Researcher: How does a nanobody cover a greasy helical surface that has charged side chains, a glutamate and an arginine, set among its leucines? The target is a predicted transcriptional regulator from Pasteurellaceae, possibly just one domain of it.

Target: MTQPEHNKLQLFTAEELAKPPFSIASRSTIWRWVKVGAFPKPIKCGRFRKWLLYDIEQWLLEQRKQALQGE

Starting nanobody: QVQLQESGGGLVQAGGSLRLSCAASGSTYPPYYMGWYRQAPGKLRELVAAINVFGTPIYADSVKGRFTISRDNAKNTVYLQMNSLKAEDTAVYYCNAFEFSRGRLLDYWGQGTQVTVSS

Modeller: It has to bury the nonpolar surface while giving the charges partners. Every structure here is modelled, and every effect on binding is a prediction rather than a measurement. Numbering runs sequentially along each chain, not by an antibody scheme. Each step changes the incumbent, the best design so far.

Researcher: Would Y33→K, in the nanobody's CDR1, make binding worse or better?

Modeller: Far worse, by prediction. The tyrosine hydrogen-bonds to the target's E57 and rests against its L60 and L61. With lysine, no reliable binding arrangement emerges. Lysine could in principle pair with E57, but probably makes a poor cover for the leucines.

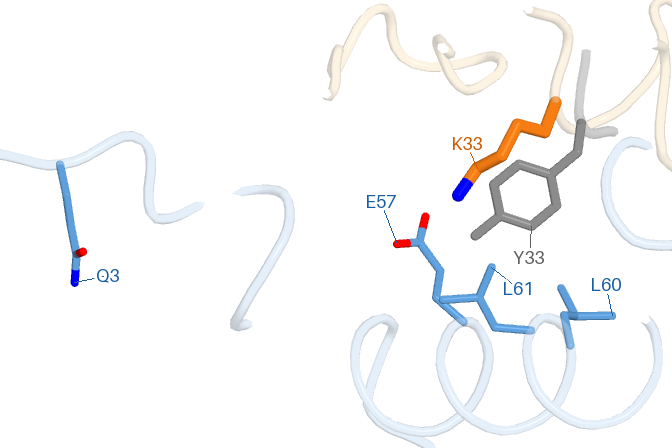
Y33→K beside the target's E57, L60 and L61, with the old side chain gray, the new one orange and target residues blue. The close-ups each come from a single predicted structure, whose polar contacts are dashed; the discussion ignores those that don't recur across predictions.

Researcher: Are Y33→F, T56→S in CDR2 and F98→L in CDR3 likely to make it stickier?

Modeller: No, likely less sticky, and its placement is uncertain. Phenylalanine lacks the hydroxyl that Y33 offers the target's E57, and leucine replaces a ring lying on the target's L60 and R64. T56 only grazes the target. No single change can be blamed.

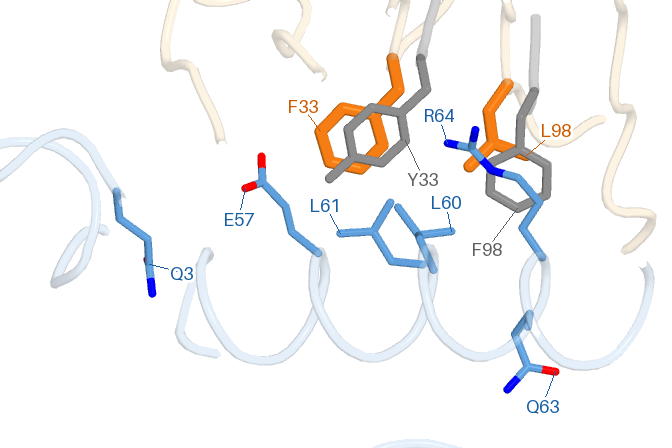
Y33→F and F98→L near the target's E57, L60, L61 and R64.

Researcher: With Y29→F and Y33→G in CDR1, and G103→E in CDR3, does it retain less affinity than the incumbent?

Modeller: Yes, it is predicted to retain less. Originally Y29 touches the target's P20, and G103 hydrogen-bonds to its I24, backbone to backbone. The variant has no dependable model. Stripping away the Y33 side chain is a plausible cause, though not isolated.

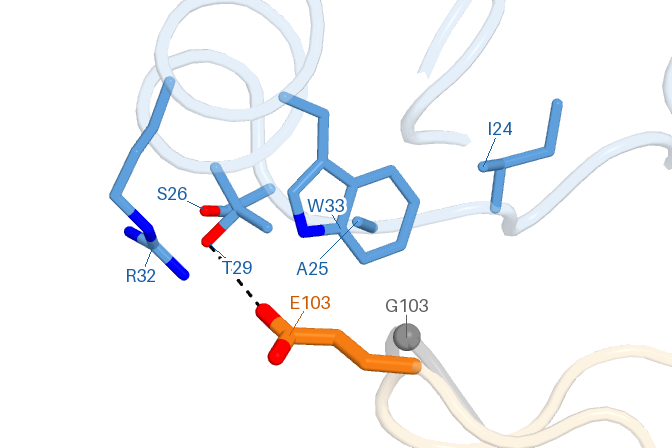
G103→E near the target's I24, A25, T29 and W33.

Researcher: Would F98→D with L105→W, both in CDR3, help or hurt?

Modeller: Hurt badly, the prediction says. F98 covers the target's L60 and R64, while L105 meets its Q63 and A67. One change puts charge on a largely nonpolar patch and the other adds bulk, but the complex is too uncertain to show what either does.

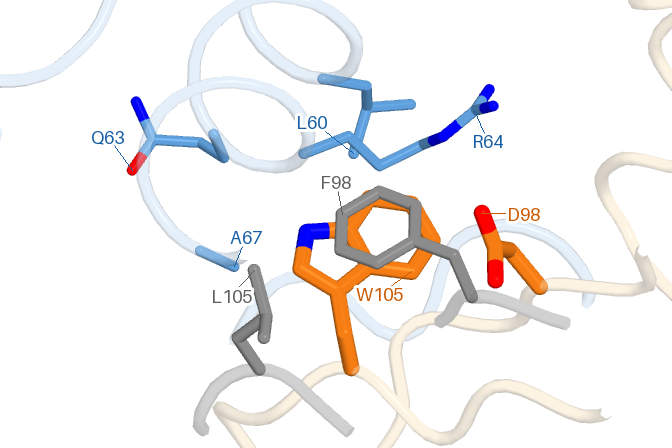
F98→D and L105→W by the target's L60, Q63, R64 and A67.

Researcher: Do T56→R and Y59→G in CDR2, with G103→D, weaken or strengthen the grip?

Modeller: They weaken the predicted grip. R56 makes a salt bridge with the target's E57 but also lies against its like-charged K8. D103 keeps the backbone bond and reaches the target's W33, while position 59 stays out of contact. Elsewhere, the nanobody's R102 gains a backbone bond to the target's S23, but its Y33 leaves L60, and its framework Y37 and W109 leave L68. Those losses and the repulsion may outweigh the gains.

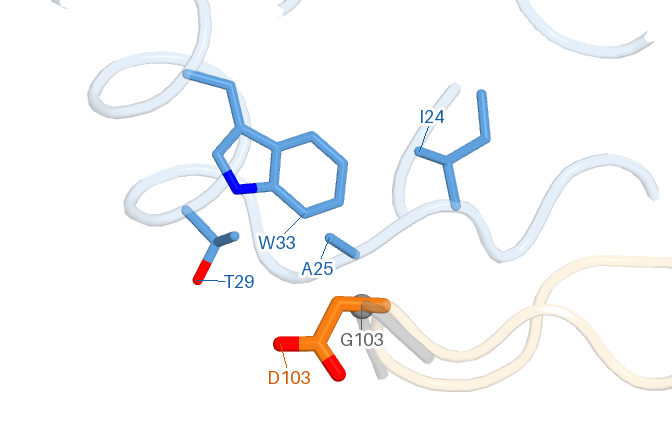
G103→D with the target's I24, A25, T29 and W33.

Researcher: Hypothetically, would F98→S with L105→A make binding worse or better?

Modeller: Worse, as computed, with no clear docking arrangement. Both side chains shrink, presumably uncovering the target's helix from L60 to A67.

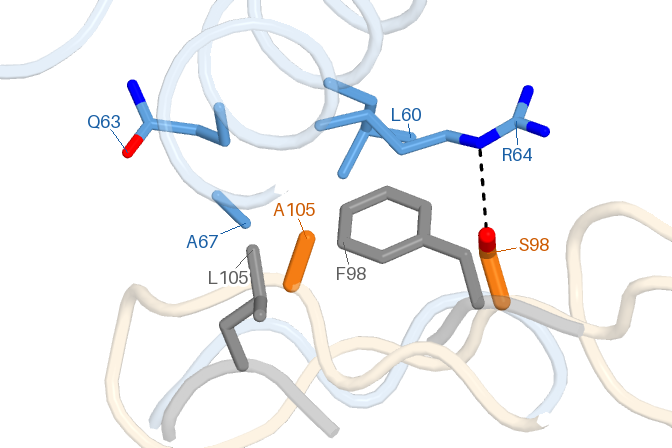
F98→S and L105→A facing the target's L60, Q63, R64 and A67.

Researcher: Is F100→M, in CDR3, likely to make it stickier?

Modeller: Yes, likely stickier, and it becomes the incumbent. Methionine keeps the ring's contacts with the target's I24, W59 and L60 but gives up Q63. A slender, flexible chain may fit that hydrophobic cluster more comfortably. The gain comes even though the nanobody's Y33 loses its hydrogen bond to the target's E57.

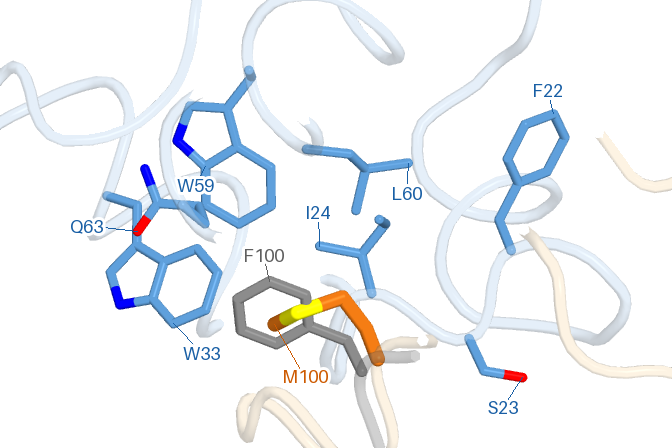
F100→M among the target's I24, W59, L60 and Q63.

Researcher: Does Y29→D retain less affinity than this incumbent?

Modeller: No, its predicted affinity is about the same, and the change is not kept. Tyrosine lies against the target's P20, whereas aspartate hardly reaches it, so that contact seems to contribute little.

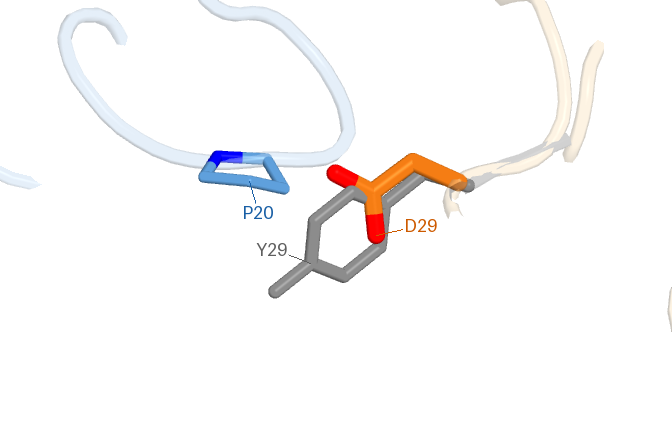
Y29→D beside the target's P20.

Researcher: Would Y33→N, F54→L in CDR2 and M100→F together help or hurt?

Modeller: They are expected to hurt greatly, and the binding mode becomes unclear. They remove the rings covering the target's L60 and L61 and its P21, F22 and L53, and also undo the methionine change. Any of these could contribute.

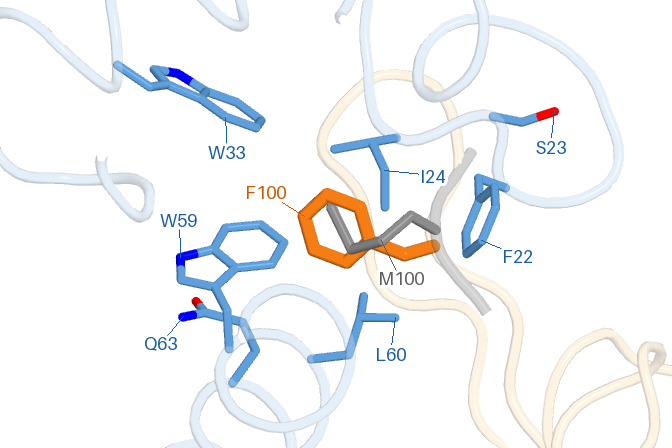
M100→F near the target's I24, W59, L60 and Q63.

Researcher: Do T56→S, N96→E in CDR3 and M100→V weaken or strengthen the grip?

Modeller: They weaken it sharply in the model. E96 turns a hydrogen bond with the target's R64 into a salt bridge, but the nanobody's D107 loses its own bridge to that arginine. Valine touches the target's W59, L60 and Q63 but misses I24, and position 56 makes no lasting contact. The nanobody's R102 gains backbone bonds while its Y32 leaves the target's P21. Trading salt bridges and shortening the side chain at 100 may both be costly.

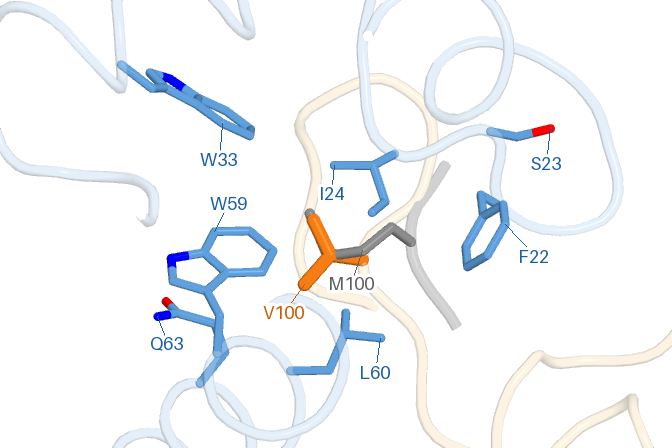
M100→V among the target's I24, W59, L60 and Q63.

Researcher: Would E99→A, M100→F and S101→G, all in CDR3, make binding worse or better?

Modeller: Worse, by prediction. Position 99 stays off the target, G101 gains a backbone bond to the target's S23, and F100 regains its Q63. The result fits the earlier preference for methionine, though the other changes may matter too.

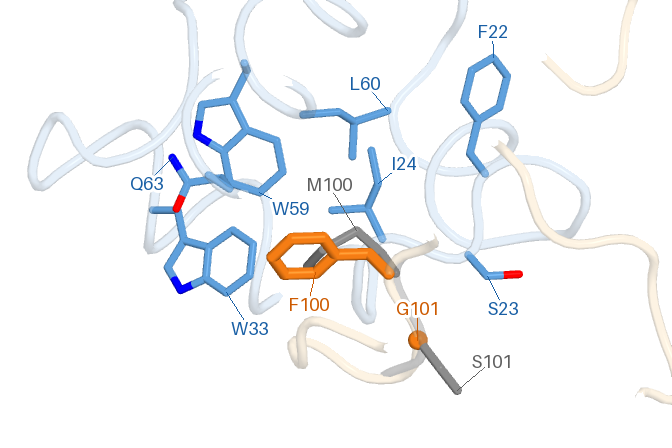
M100→F and S101→G near the target's S23, I24, W59 and L60.

Researcher: Is M100→L alone likely to make it stickier?

Modeller: No, likely far less sticky. Leucine touches the same target residues, I24, W59 and L60, and the nanobody's L105 even gains R64, so the contacts don't explain the drop. Perhaps a branched chain fits less well than an unbranched one.

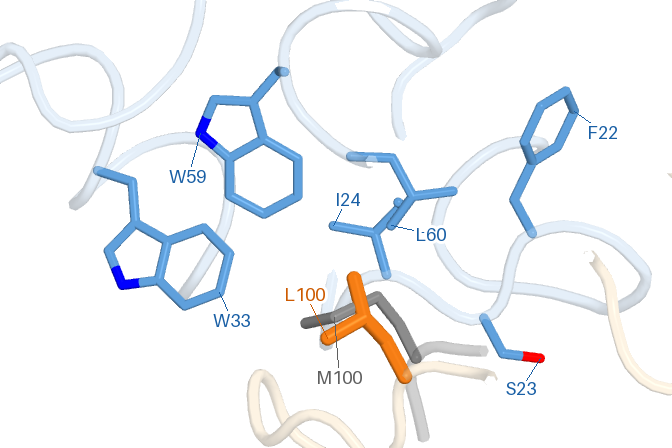
M100→L against the target's I24, W59 and L60.

Researcher: Does S101→T retain less affinity than the incumbent?

Modeller: Yes, less, as modelled. Serine only brushes the target's S23, whereas threonine forms a backbone hydrogen bond with it. The nanobody's L105 gains the target's R64, but its W109 loses L68. The added branch may shift the loop unfavorably, though the contacts give no clear cause.

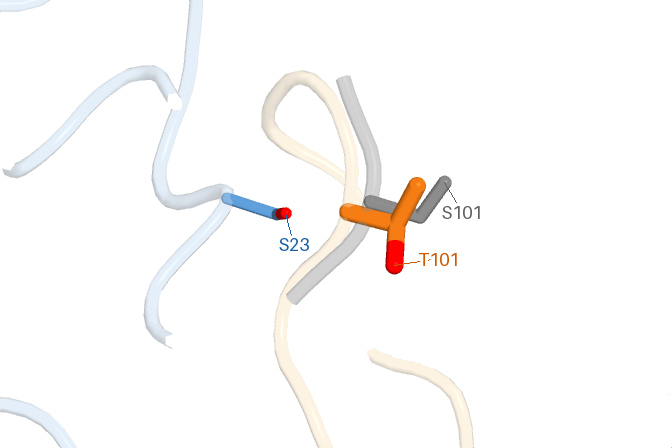
S101→T next to the target's S23.

Researcher: Would F98→D by itself help or hurt?

Modeller: It is predicted to hurt severely, leaving no trustworthy model of the complex. In the incumbent, the ring spans the target's L60, L61 and R64. Aspartate might seem a partner for the arginine, but it probably cannot replace that nonpolar cover, and burying its charge beside leucines would be expensive.

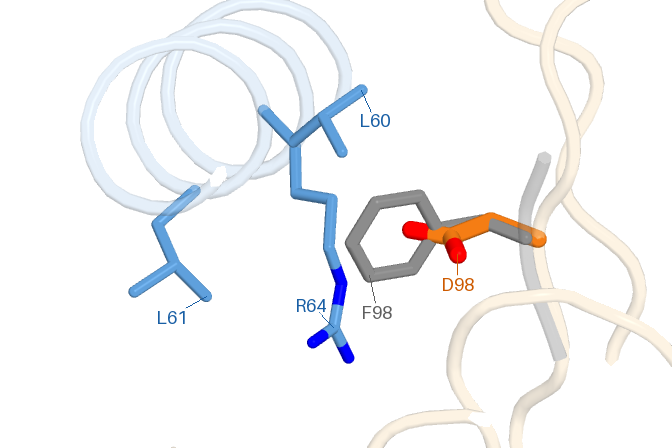
F98→D by the target's L60, L61 and R64.

Researcher: Do Y29→N and G103→Q weaken or strengthen the grip?

Modeller: They weaken the computed grip. N29 lets go of the target's P20. Q103 keeps the backbone bond to the target's I24 and adds contacts with its A25, T29 and W33, so lost contact is a poor explanation. Since position 29 tolerates aspartate, I suspect the loop prefers glycine's flexibility at 103, but that is not isolated.

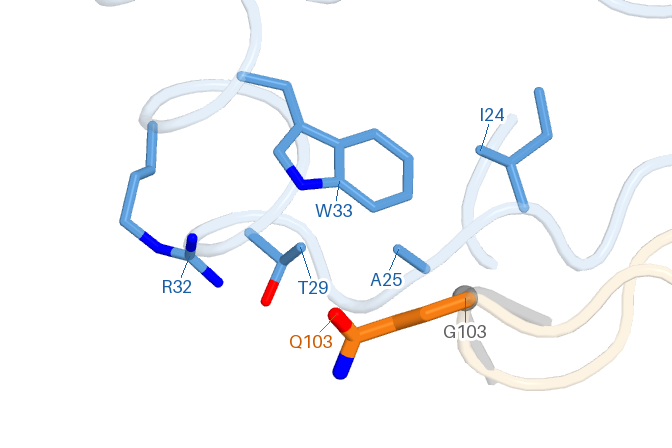
G103→Q near the target's I24, A25, T29 and W33.

Researcher: Would E99→G with D107→E, both in CDR3, make binding worse or better?

Modeller: Better, by prediction, and both pass into the new incumbent. E107 keeps the salt bridge to the target's R64, now also lies along that side chain, and avoids aspartate's close approach to the target's like-charged E71. G99 just skims the target's L60, which E99 did not, and may relax the loop. The nanobody's L105 gains R64, while its Y32, Y37 and I58 lose the target's P21, L68 and L61 respectively. The credit belongs to the pair.

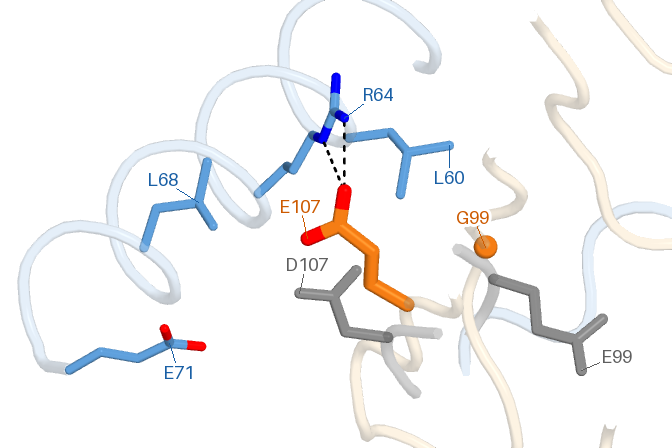
D107→E and E99→G with the target's L60, R64, L68 and E71.

Researcher: Are Y29→D, T56→S and L105→F likely to make it stickier?

Modeller: Yes, likely stickier, and all are kept. L105 touches the target's Q63 and R64, and phenylalanine extends that to L60 and A67. D29 scarcely meets the target's P20, and S56 trades a hydrogen bond with its N7 for a glancing contact with H6. The ring's wider coverage is the most plausible source of the gain, but no variant tests it alone.

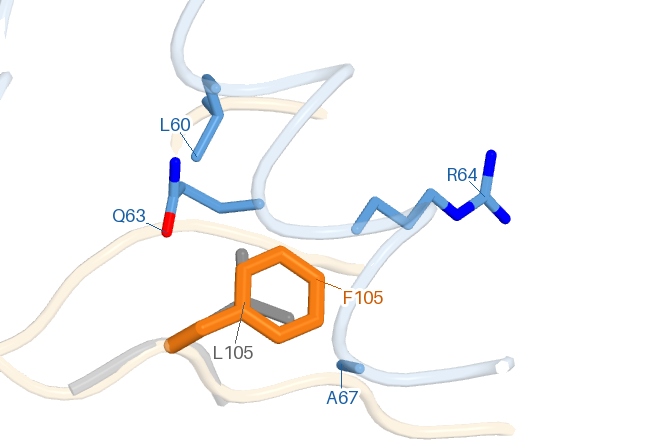
L105→F against the target's L60, Q63, R64 and A67.

Researcher: Which design is best overall?

Modeller: That one, carrying Y29→D, T56→S, E99→G, F100→M, L105→F and D107→E. It is predicted to bind far better than the start, with a confidently modelled interface.

Final nanobody: QVQLQESGGGLVQAGGSLRLSCAASGSTDPPYYMGWYRQAPGKLRELVAAINVFGSPIYADSVKGRFTISRDNAKNTVYLQMNSLKAEDTAVYYCNAFGMSRGRFLEYWGQGTQVTVSS

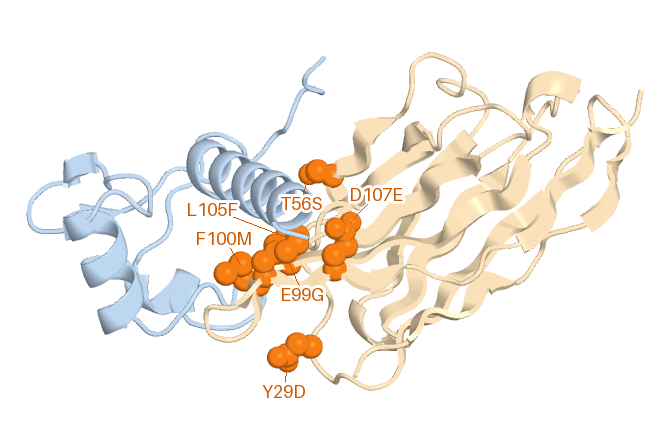
The whole final complex, with the target pale blue, the nanobody pale orange and side chains that differ from the start as orange spheres.

Researcher: What does this target want from a binder?

Modeller: The predictions favor nonpolar cover for the helix around its L60, with polar partners for its charges. On the nanobody, that means aromatic rings at 33 and 98, probably another at 105, and methionine at 100, against the target's I24, W59 and L60.

In the final model, the target's E57 takes hydrogen bonds from the nanobody's Y32, Y33 and N52, while its R64 is held by Y37, N96 and a salt bridge from E107. The nanobody's V53 and F54 cover the target's P21 region, and its R102 and G103 pair with the backbone of the target's S23 and I24. Most of these positions are never varied alone, so their preferences are less certain. Position 29 appears tolerant.

The predictions argue against lysine at 33, aspartate at 98, leucine at 100 and threonine at 101, and more tentatively against replacing G103. They also caution against adding a salt bridge that displaces another or brings like charges together.